Student: The target is an AMMECR1 domain-containing protein from Spirochaetota, possibly just one domain of it, and the binder is a 64-residue minibinder.

Target sequence: MDRMVHKQLLSLAREAIAGTLTHNPTPLCERLKAENSLPFSLEMGCFVTLKTDKGDLRGCIGNLWGRGPLYQEIPALARQSAFSDPRFHPVTEEELPHLIIEISLLSSMRSIENWSDIRLGIDGVLLTHGYHRAVFLPQVAVEQGWDLPTMLSHLSMKAGLYPQAYLDAACSFEVFQAEVFGEDQL

Starting binder: GTEYERRLKKFMENFDPKNLEDVAKYYRMARYMLENAKSEEERRRYYRLIYRYEKKFFGKPLLQ

The two are predicted to dock like this:
């Protein structure tokens, strides 16, 4: 997506948080909803991440696949990240000017046959084995310094399985990519 | 704190993030605590405790 679309999506998120704190309307959301046009009507997985101006995590809520149009989901996830992330107290009005908003847009999932085809740093990975499921976003292995078997061992354990479970023929893998942009990049 | 909080804190005293047996036990303990929280307040305390350990040993949250 181009830079102007990124700016509008970030503005959607910010107005949702600010509007909630100050009891003000969300006119950008209402306009984009009335237009109901691409790319804002796209349904795709997304995450809204809030960071402090020092770069520390302040909240992060998202979904792996689309549950509605972006003009609706981005404001909803922004409010959840600000006010409903259980790891943090709700964002206050005093904090608002010091937040940095980041959005991740996820491609559709693609099944792959061999886990050896996963590209570290490029692919997010969903592991499924029966009722056991776990995901890592693309950056996780690189941030940790993991090689592919180590990342998949962690993913297996995150799913509630033993470390070598990713070798089981009953495991299935899906991959996706993320488009990441933030207010600090505008 | 609760017995789950005390057990996790004790376990993490000698936690080695490069030992896969430790990591497996960590994930099981963390998930079990969250599933068995008796109130929303207790669940939030567990999320915050888990986040502090993940930040300490991995720099970022891993459990979503």
């Amino acid at each position: 997506m181009d830079r102007m679309v990124h700016k509008q999506l970030l503005s959607l998120a910010r107005e949702a948080i600010a509007g909630t704190l100050t009891h003000n309307p969300t006119p950008l959301c209402e306009r984009l909803k009335a237009e109901n046009s691409l790319p804002f009507s796209l349904e795709m997985g997304c995450f809204v991440t809030l960071k402090t101006d020092k770069g520390d995590l302040r909240g992060c809520i998202g979904n792996l696949w689309g549950r509605g149009p972006l003009y609706q989901e981005i404001p909803a996830l922004a409010r959840q990240s600000a006010f409903s992330d259980p790891r943090f107290h709700p964002v206050t009005e005093e904090e608002l000017p010091h937040l940095i908003i980041e959005i991740s847009l996820l491609s559709s999932m693609r099944s792959i046959e061999n886990w050896s085809d996963i590209r570290l740093g490029i692919d997010g990975v969903l592991l499924t084995h029966g009722y056991h499921r776990a995901v890592f976003l693309p950056q996780v292995a690189v941030e940790q310094g993991w090689d592919l078997p180590t990342m998949l061992s962690h993913l297996s354990m995150k799913a509630g399985l033993y470390p070598q479970a990713y070798l089981d023929a009953a495991c299935s893998f899906e991959v996706f990519q993320a488009e990441v942009f933030g207010e600090d990049q505008l | 704190g609760t017995e789950y909080e005390r057990r996790l804190k004790k376990f993490m005293e000698n936690f080695d993030p490069k030992n896969l047996e430790d990591v497996a036990k960590y994930y099981r303990m963390a998930r079990y605590m969250l599933e068995n929280a008796k109130s929303e307040e207790e669940r939030r305390r567990y999320y915050r405790l888990i986040y502090r350990y993940e930040k300490k040993f991995f720099g970022k949250p891993l459990l979503q």

Where do they meet?

Tutor: The target's site includes helical residues Gln144, His154, Met157 and Lys158, plus loops around Leu57 and from Pro86 to His89. The binder faces it with its second and third helices and its tail. All structures and outcomes here are model predictions, not experimental findings. Each candidate is compared with the parent, the best design so far.

Student: What happens with p.Thr2Asn and p.Arg31Ile together? Binder Thr2 has no steady target contact, while Arg31, in helix 2, hydrogen-bonds to the backbone of target Lys158.

Tutor: The predicted effect is positive, and both replacements carry forward. Ile31 only grazes target Met157, Lys158 and Gly160, but binder Tyr27 now rests against target His154 and hydrogen-bonds to it. A compact hydrophobic neighbour may help the tyrosine settle, though neither replacement can be credited alone.

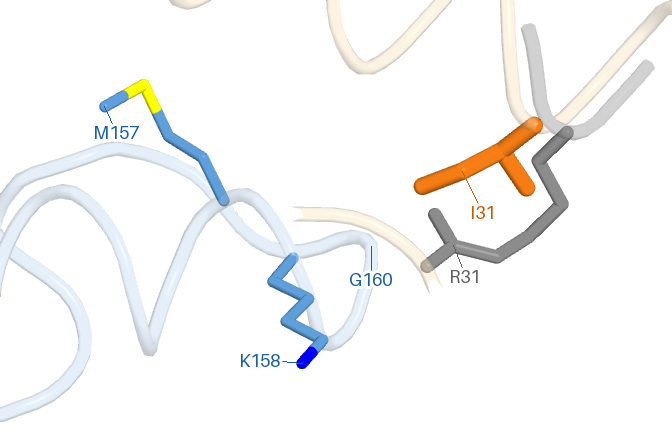
The replacement p.Arg31Ile, with the old side chain gray, the new one orange, and target Met157, Lys158 and Gly160 blue. Only one of the repeated predictions is pictured each time, with dashes for its possible hydrogen bonds; the description keeps to bonds found in a majority of the models.

Student: How about p.Lys38Glu, at a binder loop position with no steady target contact?

Tutor: Its predicted effect is neutral, so the parent stays. Glutamate finds no partner on the target either, which probably explains why reversing the charge matters little.

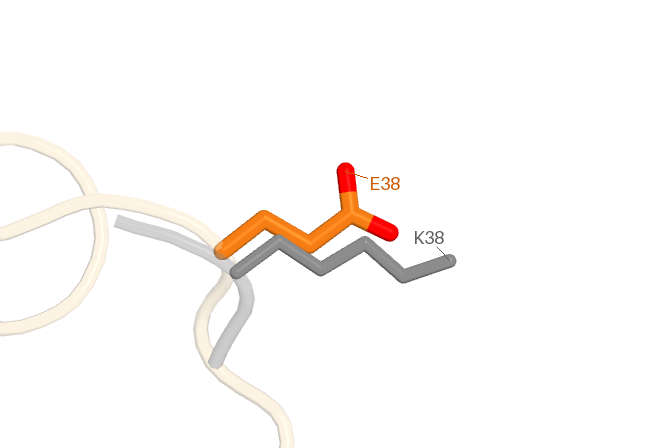
The replacement p.Lys38Glu, with no target residue close enough to draw.

Student: Binder Phe58, in helix 3, lies against target Gln144 and His154, and its backbone hydrogen-bonds to Gln144. What does p.Phe58Leu do?

Tutor: It has a strongly negative predicted effect. Leucine keeps the backbone bond but loses the packing. Binder Tyr27 also stops packing against target His154, and binder Leu62 loses its backbone bond to target Lys158. New contacts elsewhere, including binder Ala24 with target Pro163, do not compensate. The broad aromatic ring probably fills a space that leucine cannot.

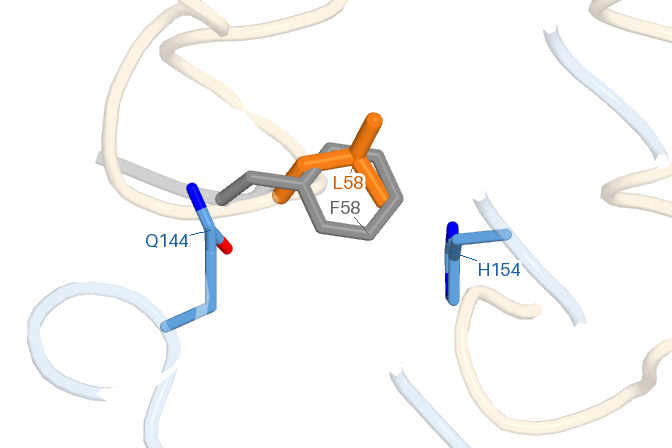
The replacement p.Phe58Leu beside target Gln144 and His154.

Student: Just past that helix, binder Lys60 leans on target Glu143. What about p.Lys60Pro?

Tutor: The predicted effect is negative, by a wide margin. Proline still meets Glu143 and the tail gains some contacts, but binder Lys55 loses the salt bridge it makes to target Asp56 in the parent. Proline restricts the backbone, which may distort the exit from the helix.

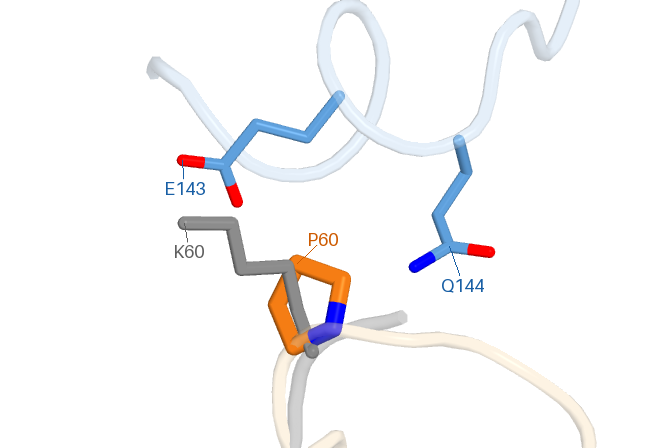
The replacement p.Lys60Pro near target Glu143 and Gln144.

Student: And p.Lys60Leu with p.Leu63Phe? The lysine contacts target Glu143, while binder Leu63 only brushes target Arg87 and Lys158.

Tutor: For this pair, the predicted effect is strongly negative. Both new residues keep much the same contacts, but binder Leu62 comes away from target Trp146. The tail may sit less comfortably, and either replacement could be responsible.

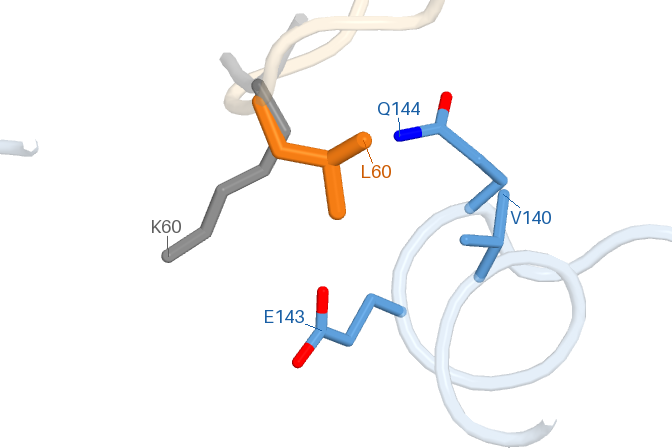
The replacement p.Lys60Leu with target Val140, Glu143 and Gln144.

Student: What about p.Lys60Gly, which removes the side chain touching target Glu143?

Tutor: The predicted effect is positive, and this candidate becomes the parent. Gly60 makes no steady target contact, so contacts do not explain the gain. Glycine can adopt backbone angles that are awkward for other residues, often where a helix ends. Such a turn would fit the proline and leucine candidates too, since both keep the Glu143 contact yet fare poorly.

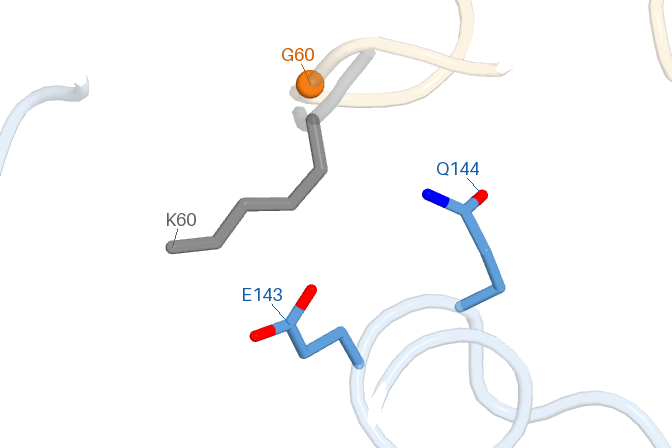
The replacement p.Lys60Gly near target Glu143 and Gln144.

Student: Take p.Tyr27Glu with p.Arg44Val. Binder Tyr27, in helix 2, lies against target His154, Met157 and Lys158 and hydrogen-bonds to the histidine. Binder Arg44, in helix 3, rests on target Pro86.

Tutor: Together they have a large negative predicted effect. The binder can no longer be placed reliably, so there are no new contacts to interpret. Putting a charge where an aromatic ring covers methionine is a plausible cause, but this pair does not separate the replacements.

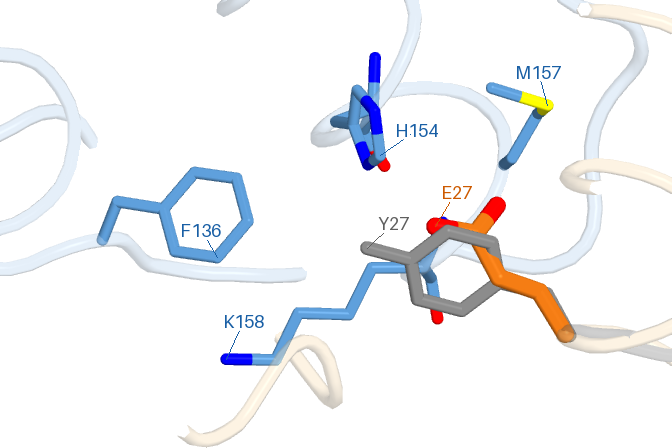
The replacement p.Tyr27Glu, laid onto the earlier design's pose, with target Phe136, His154, Met157 and Lys158.

Student: What does p.Tyr27Thr do alone, in that same spot against target His154, Met157 and Lys158?

Tutor: Again the predicted effect is strongly negative, and the binder's placement is uncertain. Changing this tyrosine is therefore enough to unsettle the modelled complex. Threonine has a hydroxyl too, but probably lacks the reach and flat surface needed here.

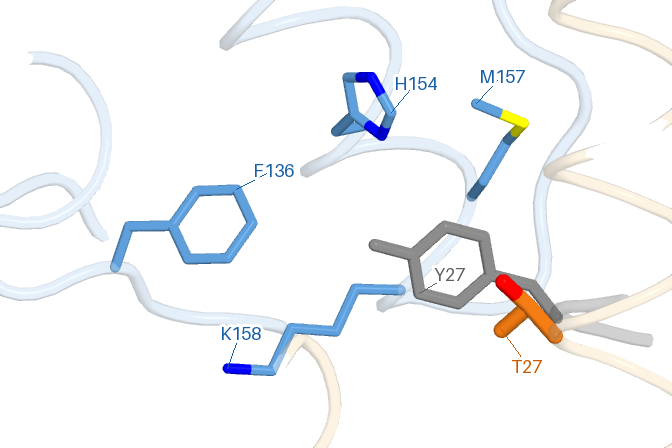
The replacement p.Tyr27Thr with target Phe136, His154, Met157 and Lys158.

Student: Suppose p.Arg44Ser comes with p.Leu63Thr. In the parent, Arg44 contacts target Pro86, and Leu63 now lies against target Lys158.

Tutor: That candidate's predicted effect is negative. Both new residues only skim those partners, although binder Gln64 gains a hydrogen bond to target Arg87. Small polar side chains probably offer too little carbon surface for packing, but the cost cannot be assigned to either one.

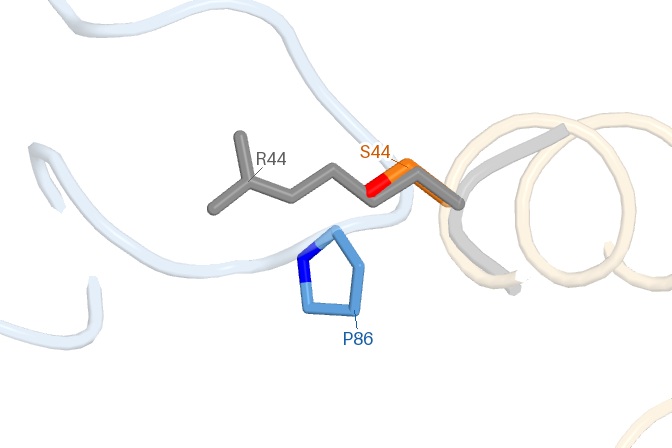
The replacement p.Arg44Ser beside target Pro86.

Student: Binder Arg48, in helix 3, sits against target Arg87 and His89. How does p.Arg48Glu fare?

Tutor: The predicted effect comes out negative. Glu48 hardly reaches Arg87 and loses His89, while binder Gln64 picks up a contact with target Cys60. An acid near arginine sounds attractive, but the longer side chain's packing seems to matter more than opposite charges.

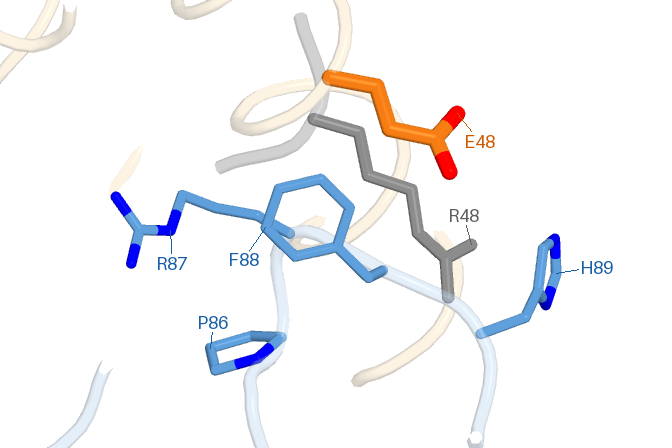
The replacement p.Arg48Glu with target Pro86, Arg87, Phe88 and His89.

Student: What about p.Asn2Asp, near the binder's amino terminus, where asparagine has no lasting target contact?

Tutor: The predicted effect is essentially neutral, and the parent keeps Asn2. Aspartate also stays clear of the target, so its charge probably has little to act on.

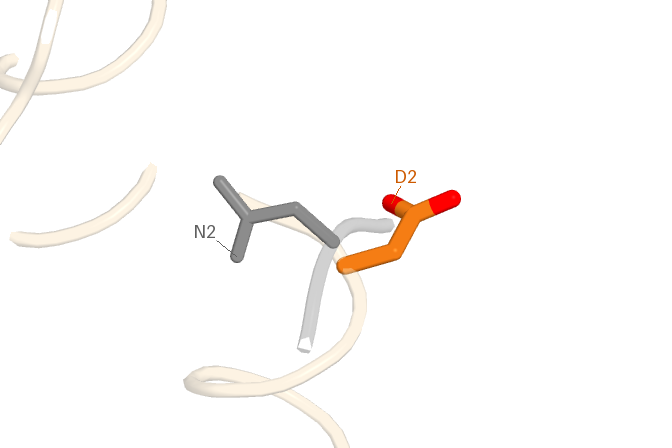
The replacement p.Asn2Asp, with no target residue within drawing range.

Student: And p.Tyr27Arg, replacing the ring that hydrogen-bonds to target His154 and lies across it, Met157 and Lys158?

Tutor: Here the predicted effect is heavily negative. Arginine still contacts Met157 and Lys158, but not His154. Binder Phe58 loses that histidine as well, and binder Leu62 loses its backbone bond to target Lys158. Taken with glutamate and threonine, this suggests that neither length nor polarity substitutes for tyrosine's ring and hydroxyl together.

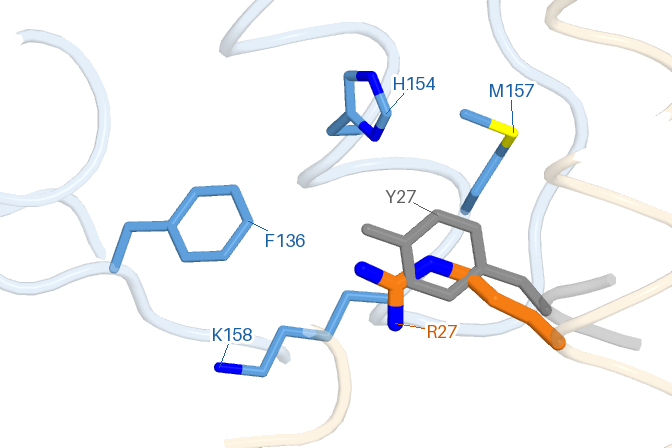
The replacement p.Tyr27Arg with target Phe136, His154, Met157 and Lys158.

Student: In the binder's tail, Pro61 rests against target Leu57. What follows from p.Pro61Ile?

Tutor: A large negative predicted effect. Isoleucine contacts target Val140 and Gln144 instead, and binder Tyr27 loses both its hydrogen bond and its packing with target His154. Proline's rigidity may hold the tail in a shape that suits the wider interface.

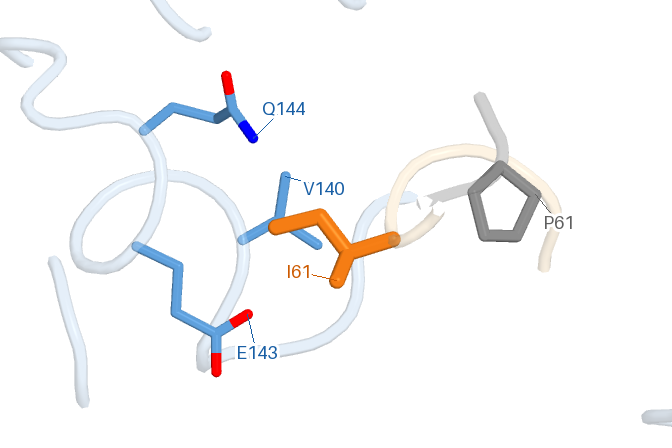
The replacement p.Pro61Ile, with the old binder laid onto the new pose, near target Val140, Glu143 and Gln144.

Student: Binder Ala37, in the loop between helices 2 and 3, has no steady target contact. What does p.Ala37Pro do?

Tutor: Its predicted effect is positive, so it joins the parent. Pro37 has no steady target contact either, leaving the gain unexplained by contacts. It may stiffen the connection between the helices that face the target.

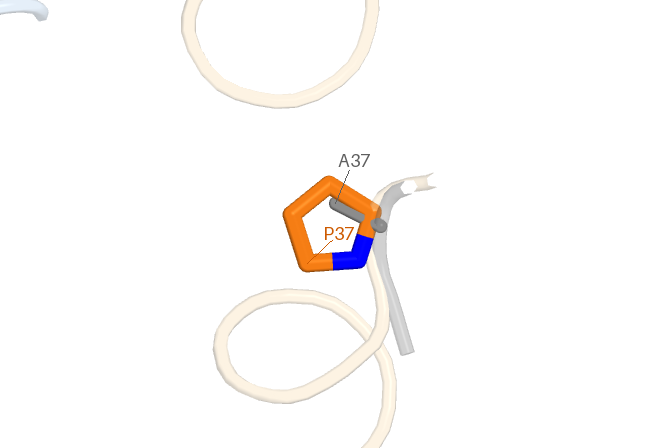
The replacement p.Ala37Pro, with no target residue near enough to show.

Student: In this parent, Arg48 lies along target Arg87 and hydrogen-bonds to the backbone of target Pro86. What about p.Arg48Tyr?

Tutor: The predicted effect is negative, and arginine stays. Tyrosine makes only glancing contact with Pro86 and Arg87 and loses the hydrogen bond, though binder Val23 gains contact with target His154. As with glutamate, the likely shortfall is the loss of arginine's flexible reach and hydrogen-donating tip.

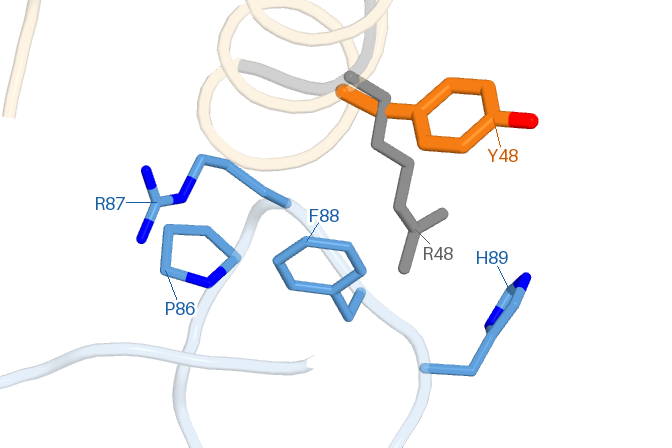
The replacement p.Arg48Tyr with target Pro86, Arg87, Phe88 and His89.

Student: Which design is best overall?

Tutor: The one carrying p.Thr2Asn, p.Arg31Ile, p.Ala37Pro and p.Lys60Gly. Relative to the start, their combined predicted effect is strongly positive, and the interface is modelled with confidence.

Final binder: GNEYERRLKKFMENFDPKNLEDVAKYYRMAIYMLENPKSEEERRRYYRLIYRYEKKFFGGPLLQ

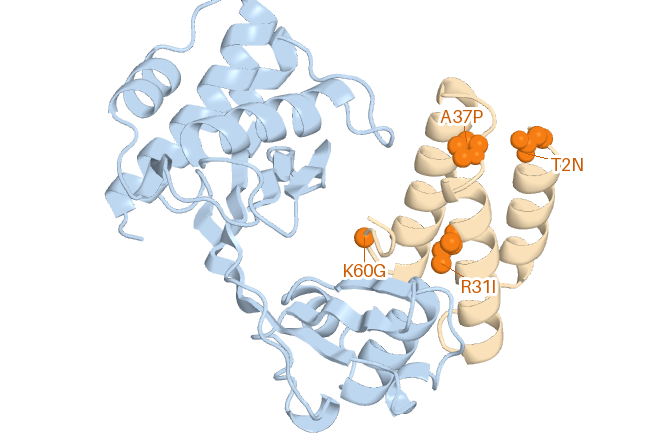
The whole final complex, with the target pale blue, the binder pale orange, and side chains that differ from the start as orange spheres.

Student: So what does this target want from a binder?

Tutor: The predictions favor aromatic residues around target His154: binder Tyr27, which hydrogen-bonds to it and also covers target Met157 and Lys158, and binder Phe58, which also meets target Gln144. Binder Leu20, Val23, Ala24 and Ile31 extend a hydrophobic face over target Met157, Lys158 and Pro163, though their individual contributions are untested.

Along the target loop from Pro86 to Phe88, the favored binder offers long side chains, with arginine at 48 and possibly at 44, beside Tyr47 and Tyr51. Further along, binder Lys55 pairs with target Asp56.

Backbone shape appears to count too. The predictions favor proline at binder position 37 and glycine at 60, followed by Pro61 against target Leu57 and Leu62 against target Trp146. They disfavor trading the rings at binder positions 27 and 58 for smaller or charged side chains, putting glutamate or tyrosine at 48, placing proline at 60, or exchanging the proline at 61 for isoleucine.